The binder, a nanobody, covered a patch of β-strands and flanking loops on a putative pterin-4-alpha-carbinolamine dehydratase from Micrococcales. The patch mixed exposed aromatic rings with many acidic side chains.

Target sequence: MPAPDVLTTEQVHSNLTALPQWRYGLGALRTVLKCESSASALALFSTIGALAQEANHHPDVDWRYDTLFITLTSHDAGSKVTTRDAALARSISAEALNAGATARPELLRTVEIALDTDDVEAISETWRTALGYKRQGDGSLTDPFGRGPALWFQETTTPNVNRFHLDVTVPYSESAPILATLAGGGAALDDGAAPSFVVATDTQGNRLCICTEHDREVD

Starting nanobody: QVQLVESGGGLVQAGGSLRLSCAASGRTSGIRRAGWFRRAPGKEREFVATINLYFGSTFYTDSVKGRFTISRDHAKNTVSLQMNSLRPEDTAVYYCAASRGHGGASLEEGYKYWGQGTRVTVSA

Folding the sequences together gives this model.
Amino acid sequence: MPAPDVLTTEQVHSNLTALPQWRYGLGALRTVLKCESSASALALFSTIGALAQEANHHPDVDWRYDTLFITLTSHDAGSKVTTRDAALARSISAEALNAGATARPELLRTVEIALDTDDVEAISETWRTALGYKRQGDGSLTDPFGRGPALWFQETTTPNVNRFHLDVTVPYSESAPILATLAGGGAALDDGAAPSFVVATDTQGNRLCICTEHDREVD
Amino acid sequence: QVQLVESGGGLVQAGGSLRLSCAASGRTSGIRRAGWFRRAPGKEREFVATINLYFGSTFYTDSVKGRFTISRDHAKNTVSLQMNSLRPEDTAVYYCAASRGHGGASLEEGYKYWGQGTRVTVSA
């Protein structure tokens, strides 16, 4: 079987030492590039497009005025980070620097939705159909275009009153400031699974998770 | 690497109780859920119970609801299965399983790490 050029978690982190603009999480490298103007963002986007064509490897790009949100993952490798992703990230970083763009990876957030149920098979098709998602082998539902948040079914015999909760993945370096702000605003924090994630409960009892990729490993 | 080791299996009379334990070692930070599966003689391995290590929520197969309790101890890095009111049909090799990531908690495909199993025999 031809092995994809998938990087192990350790290899991804090794590559990130030379890619301070990028963050790793949920099978992808991500960055936010703020340009000096909308025109500068468009020019950088065009340069990124040329790099992608030459490499025959394409990022997901979301252009918002003077800002580019960029995601690199290899869909043919099961949406994992490969040497192709790391190589393109290096090229994009170099061109962003030449263009005078500022990396803002602290702005990255990735959301996943969890739904408590005691019978996944009873409800899964409704959500798959309504969302237009595909079912993964583990029963989760994902957007085939990677634009919307994944939906996970949290199997439980004692569903929470609020059956939904959000998992918010943040860059590891940002987790402590975010958690401090949440606690200062009155959220109760359960850090029993830190540093991987912290359960926060707001003052009305709604729960969410602040998650990081620190200590997560892809096998 | 995560290694899982089950203990607590044995021979017990119907109506009796056993407590299984699963000790995890290696890089255990970030494990999101742990579960128990079992394989009876001549049958496929089947789901028994699971616990979300973040929220503490639990899920059980119908045949064990009310009799089995899965629990966690973060300080000891262990997950336990208290099995009460045991029946001969509970006779099986019991496997501990764990996952860092995404997946249905009652599906084998949702678990990456597996123990070698501990045998439970329930005599009539």

All structures and changes in binding described here were computed rather than measured. Numbering is sequential along each chain, without an antibody scheme.

The variant with S57N in CDR2 and H102K in CDR3 was predicted to associate more readily than the starting design. Ser57 had only grazed target Gln154 and Thr156, whereas Asn57 rested against both and hydrogen-bonded to the target's Glu155 backbone. Lys102 replaced the histidine's hydrogen bond to target Glu112 with salt bridges to Glu112 and Asp167, still lying against Trp152. That pairing plausibly outweighed the nearby positive charge of target Arg216, though neither swap was tested alone. Both were carried forward in the running best.

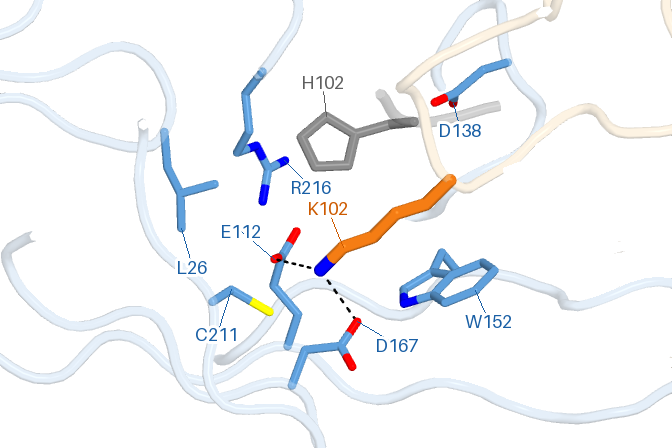
H102K near target Glu112, Trp152, Asp167 and Arg216, with the old side chain gray, the new one orange and target residues blue. Here and below, any dashes link polar atoms that lie close in one sampled model; the text follows the consensus of the predictions, so the two can differ.

Introducing R27P, N52D and F59T brought a steep decline in predicted binding. No reliable pose emerged, leaving only the old contacts as clues. Proline could not keep Arg27's salt bridge to target Asp215, and threonine offered less surface than Phe59 had laid against target Asp118, Glu155 and Thr156.

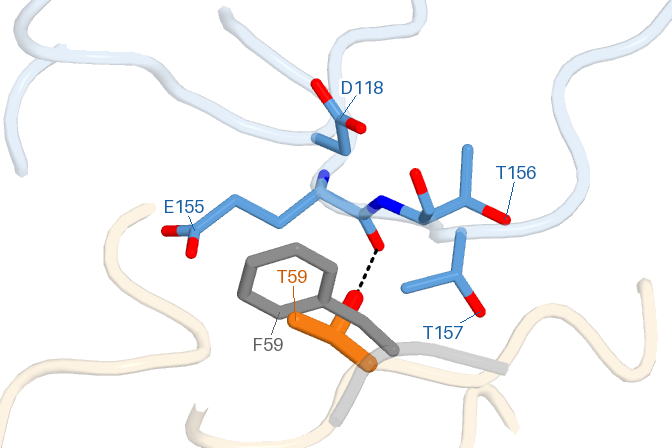
F59T with target Asp118, Glu155, Thr156 and Thr157.

When modelled with the target, the S99H, R100H and A105Y variant bound far less favorably than the running best, and its placement was uncertain. Arg100 had hydrogen-bonded to the backbone of target Asp215, a reach histidine may have lacked. Tyrosine may also have been too bulky where Ala105 met target Glu155.

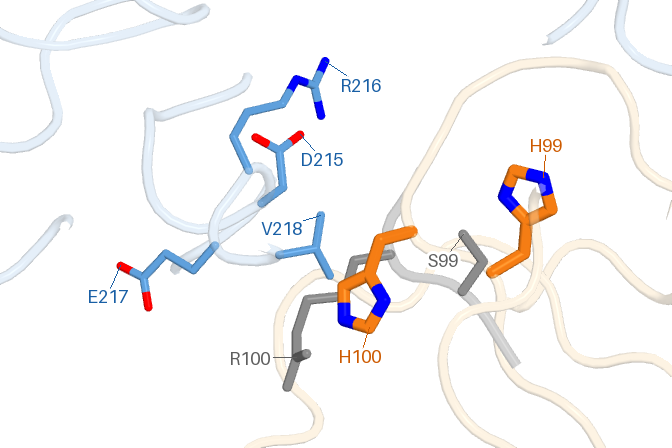
R100H and S99H beside target Asp215 through Val218.

For R32M, N57R and Y113Q, the computed binding outlook was negative. Met32 kept the contact with target Phe197, while Gln113 lost a marginal one with target Glu217. Arg57 gained a salt bridge to target Asp116 but gave up the Glu155 backbone bond and approached target Arg207, so the new ion pair may have cost more than it returned.

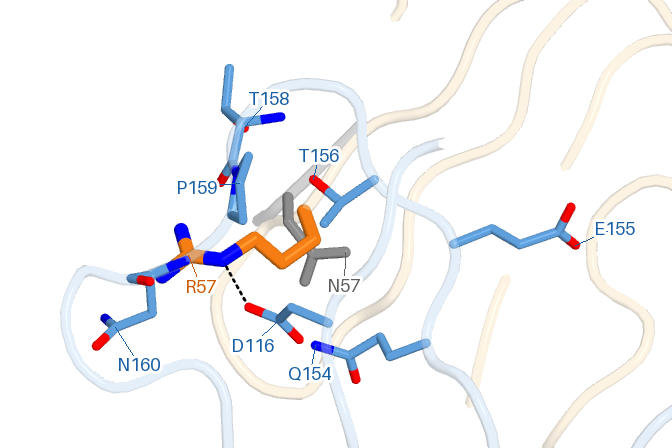
N57R among target Asp116, Gln154, Glu155, Thr156 and Asn160.

Once F59Y, R100H and S106N were in the sequence, predicted affinity was much lower, with no dependable pose. All three swaps altered working contacts: Phe59's packing, Arg100's hold on the target's C-terminal loop, and Ser106's hydrogen bonding to target Glu155. Their effects could not be separated.

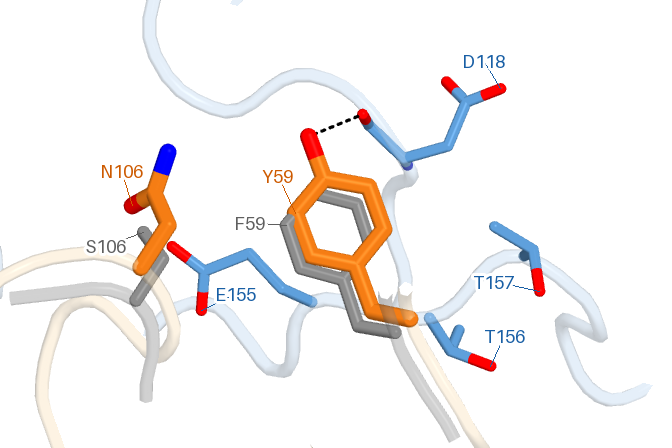
F59Y and S106N with target Asp118 and Glu155 through Thr157.

Y54S, F59N and R100E weakened predicted binding. Ser54 no longer reached target Gly192 and Ala193, and Asn59 lost target Asp118. Glu100 dropped the bond to target Asp215 and put a negative charge near target Asp219. Reduced packing and repulsion probably both contributed.

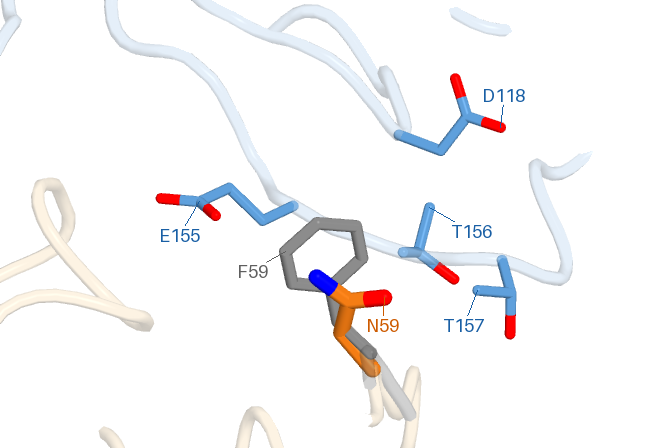
F59N beside target Asp118, Glu155, Thr156 and Thr157.

The F55I, F59L and G101A variant was predicted to associate far less readily than the running best, and could not be placed with confidence. Phe55 had covered target His165, Val199, Arg207 and Cys209, while Gly101 had only brushed target Glu217. Isoleucine and leucine are hydrophobic too, but may have been poor substitutes for two broad, flat rings.

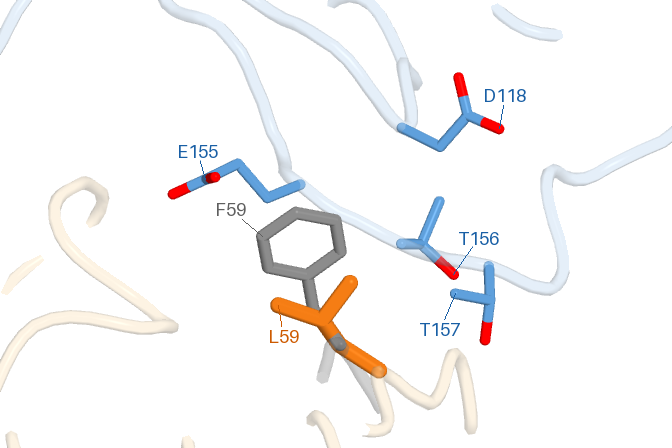
F59L with target Asp118, Glu155, Thr156 and Thr157.

Introducing R27K, S29G and S99Y gave a large drop in computed binding and left the pose unresolved. Arg27 and Ser29 had both held target Asp215. Lysine kept the charge on a shorter side chain, and glycine removed the hydroxyl. Tyrosine may also have crowded the site where Ser99 had skimmed target Glu217.

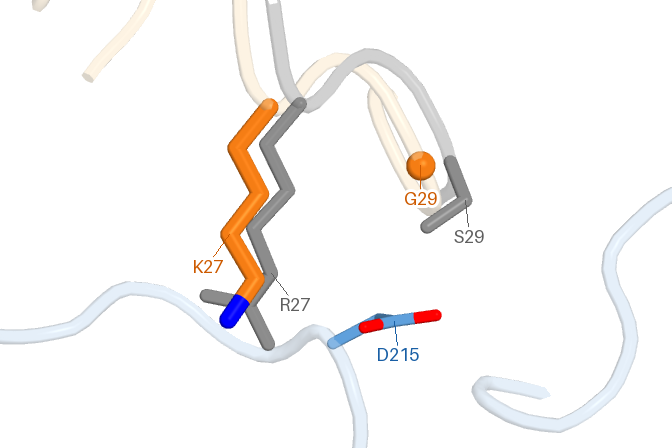
R27K and S29G beside target Asp215.

In the modelled complex, the R32Y, Y54R and G110L variant bound more favorably than the running best. Arg32 had sat near the like charge of target Arg216; Tyr32 removed that pairing, kept target Phe197, and added packing against Trp152 and a hydrogen bond to Gln154. Arg54 left target Gly192 and Ala193 for a salt bridge with Asp167 and contact with Val199 and Cys209. Leu110 reached target Asp138, where glycine had made no lasting contact. Together these gains apparently outweighed the loss of binder Ser106's bonds to target Glu155, and all three swaps were kept.

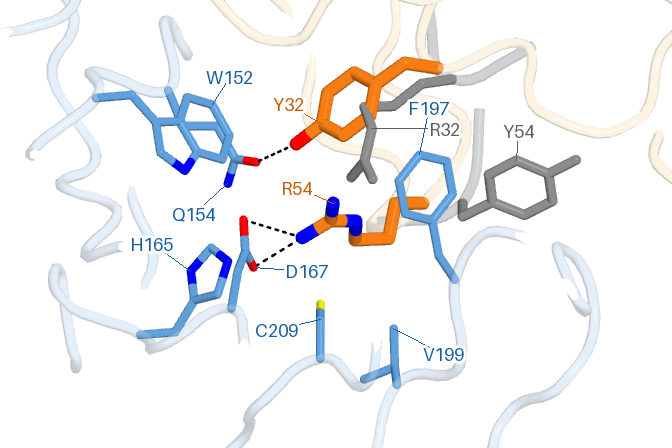
Y54R and R32Y among target Trp152, Gln154, Asp167, Phe197, Val199 and Cys209.

With I31T, N52D and G104L, the predicted binding outlook was unfavorable. Thr31, like isoleucine, hardly met target Phe197, and Asp52 lost the asparagine's hydrogen bond to target Gln154. Leu104 kept the backbone bond to target Asp138 and added contact with Val120, Gly139 and Glu155, seemingly too little to offset the costs.

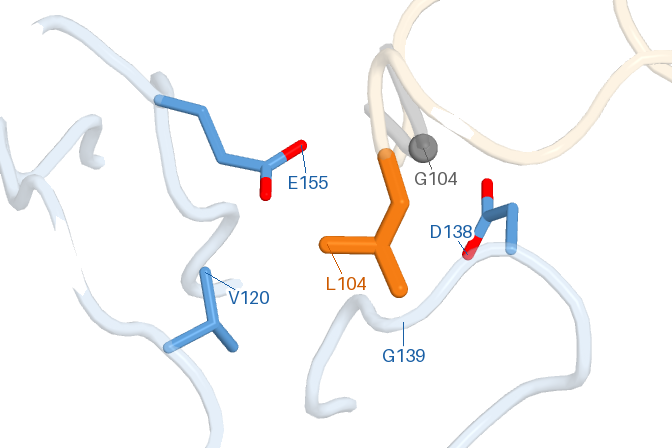
G104L with target Val120, Asp138, Gly139 and Glu155.

Once I31Y and Y113D were in place, computed affinity was lower. Tyr31 still only grazed target Phe197, and Asp113 lost a faint contact with target Val218. These small changes did not explain the decline.

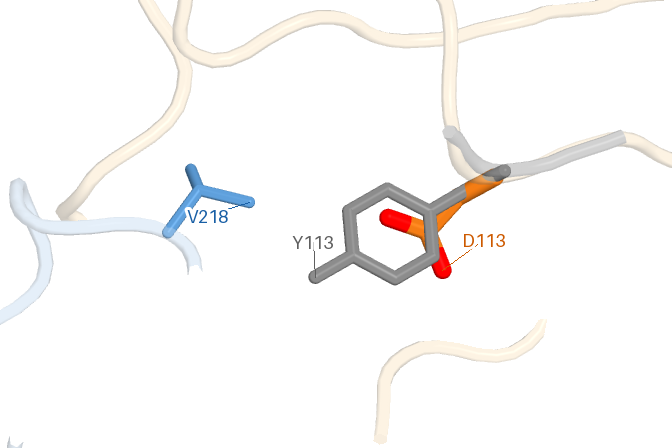
Y113D near target Val218.

S29H, L110N and K112V sharply weakened predicted binding, and no trustworthy pose was found. Histidine may not have fitted where Ser29 bonded to target Asp215, and asparagine may have lost Leu110's packing against target Asp138. Binder Lys112 had had no persistent contact to lose.

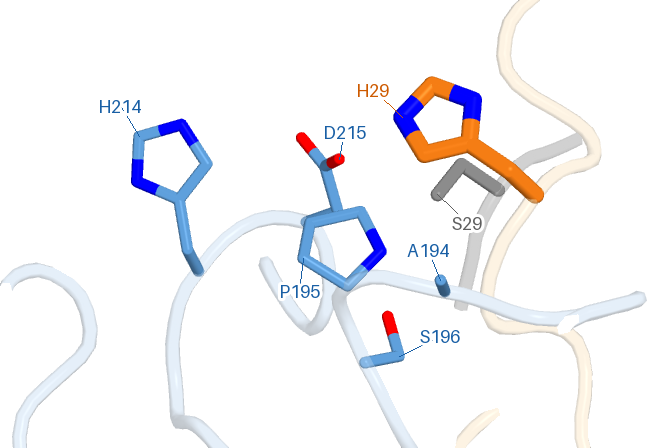
S29H near target Pro195, Ser196, His214 and Asp215.

The R54K and Y113L variant was expected to associate less readily than the running best. Lys54 kept the salt bridge to target Asp167 and the surrounding packing, and added a hydrogen bond to target His165. Leu113 lost the light touch on target Val218, and binder Arg100 lost its bond to the target's Asp215 backbone, so the cost may have lain away from position 54.

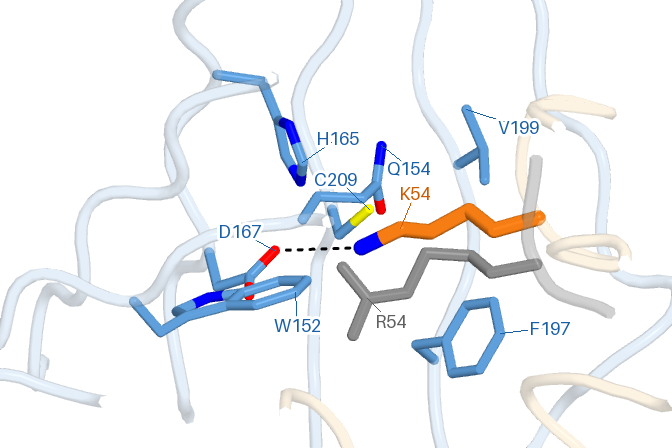
R54K among target His165, Asp167, Phe197, Val199 and Cys209.

Introducing F59H and G103D produced a steep fall in predicted binding, with the pose in doubt. Histidine put a smaller, more polar ring at Phe59's packing site. Gly103 had lain close to target Asp138, Trp152 and Phe153, where aspartate could have brought both crowding and repulsion.

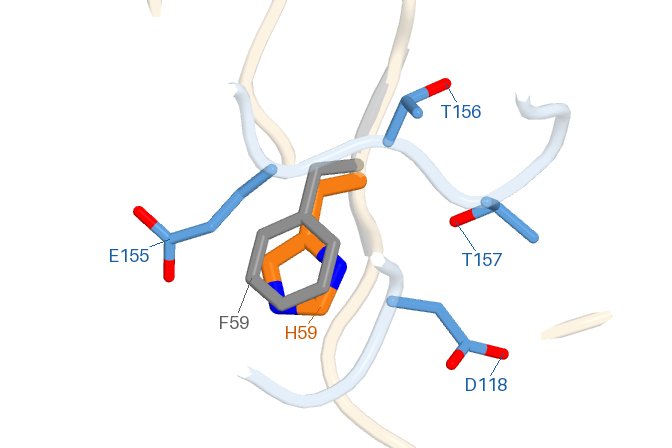
F59H laid onto the earlier design's pose, with target Asp118 and Glu155 through Thr157.

When modelled with the target, the N52D, G104L and K112D variant bound more favorably than the running best. Asp52 again gave up the bond to target Gln154, while Leu104 lay against target Val120, Asp138 and Gly139. Binder Asp112 gained contact with target Val218. Elsewhere, Arg54 bonded to target His165, and Lys102 no longer sat near target Arg216. N52D and G104L had lost ground when combined with I31T, so the difference presumably came from adding K112D, retaining Ile31, or both. All three swaps were carried forward.

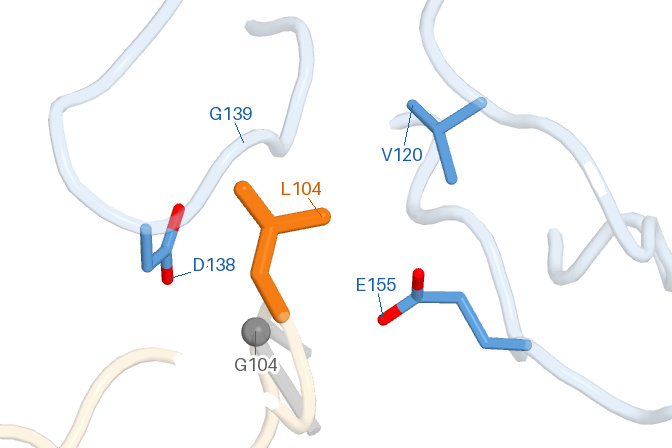
G104L beside target Val120, Asp138, Gly139 and Glu155.

For F55S, F59Y and Y113W, the computed binding outlook was strongly negative, and no pose was reliable. Serine could hardly replace Phe55's surface against target His165, Val199 and Arg207. The added hydroxyl at 59 and the larger ring at 113 may also have fitted poorly.

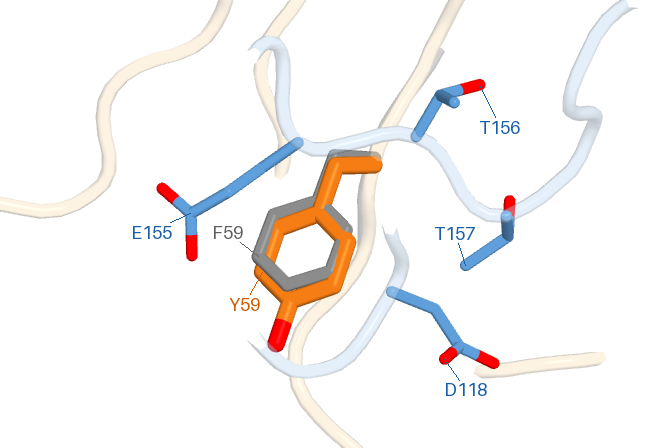
F59Y laid onto the earlier design's pose, with target Asp118 and Glu155 through Thr157.

The best design overall carried R32Y, N52D, Y54R, S57N, H102K, G104L, G110L and K112D. It was predicted to bind far better than the start, with moderate confidence in its interface.

Final nanobody: QVQLVESGGGLVQAGGSLRLSCAASGRTSGIYRAGWFRRAPGKEREFVATIDLRFGNTFYTDSVKGRFTISRDHAKNTVSLQMNSLRPEDTAVYYCAASRGKGLASLEELYDYWGQGTRVTVSA

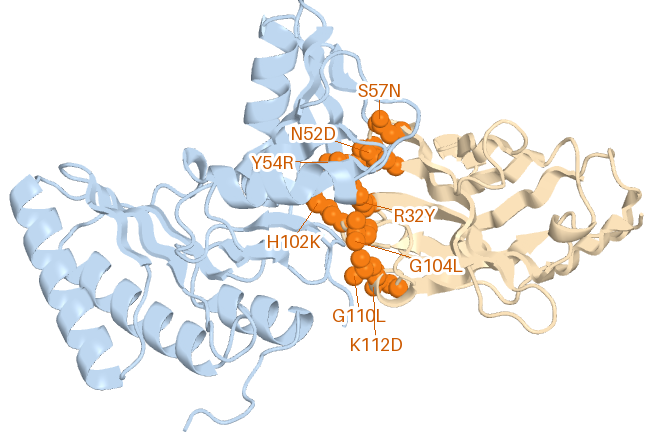
The final complex, with the target pale blue, the binder pale orange and the changed side chains as orange spheres.

The predictions favored positive side chains facing the target's acids: Lys102 at Glu112 and Asp167, Arg54 at Asp167, and Arg27 and Arg100 at Asp215. They also favored rings for packing, with Tyr32 on target Trp152 and Phe197, Phe55 over target His165 and Val199, and Phe59 along target Glu155 through Thr157. Asn57 and the Thr58 backbone supplied hydrogen bonds around target Thr156, and leucines at 104 and 110 added cover around target Asp138.

The predictions argued against replacing binder Ser29, Phe55, Phe59, Arg100 or Tyr113, since every variant that did so lost ground, although none of those swaps was tested alone. They also suggested avoiding acidic side chains at binder positions 100 and 103, where the facing target surface was already negative.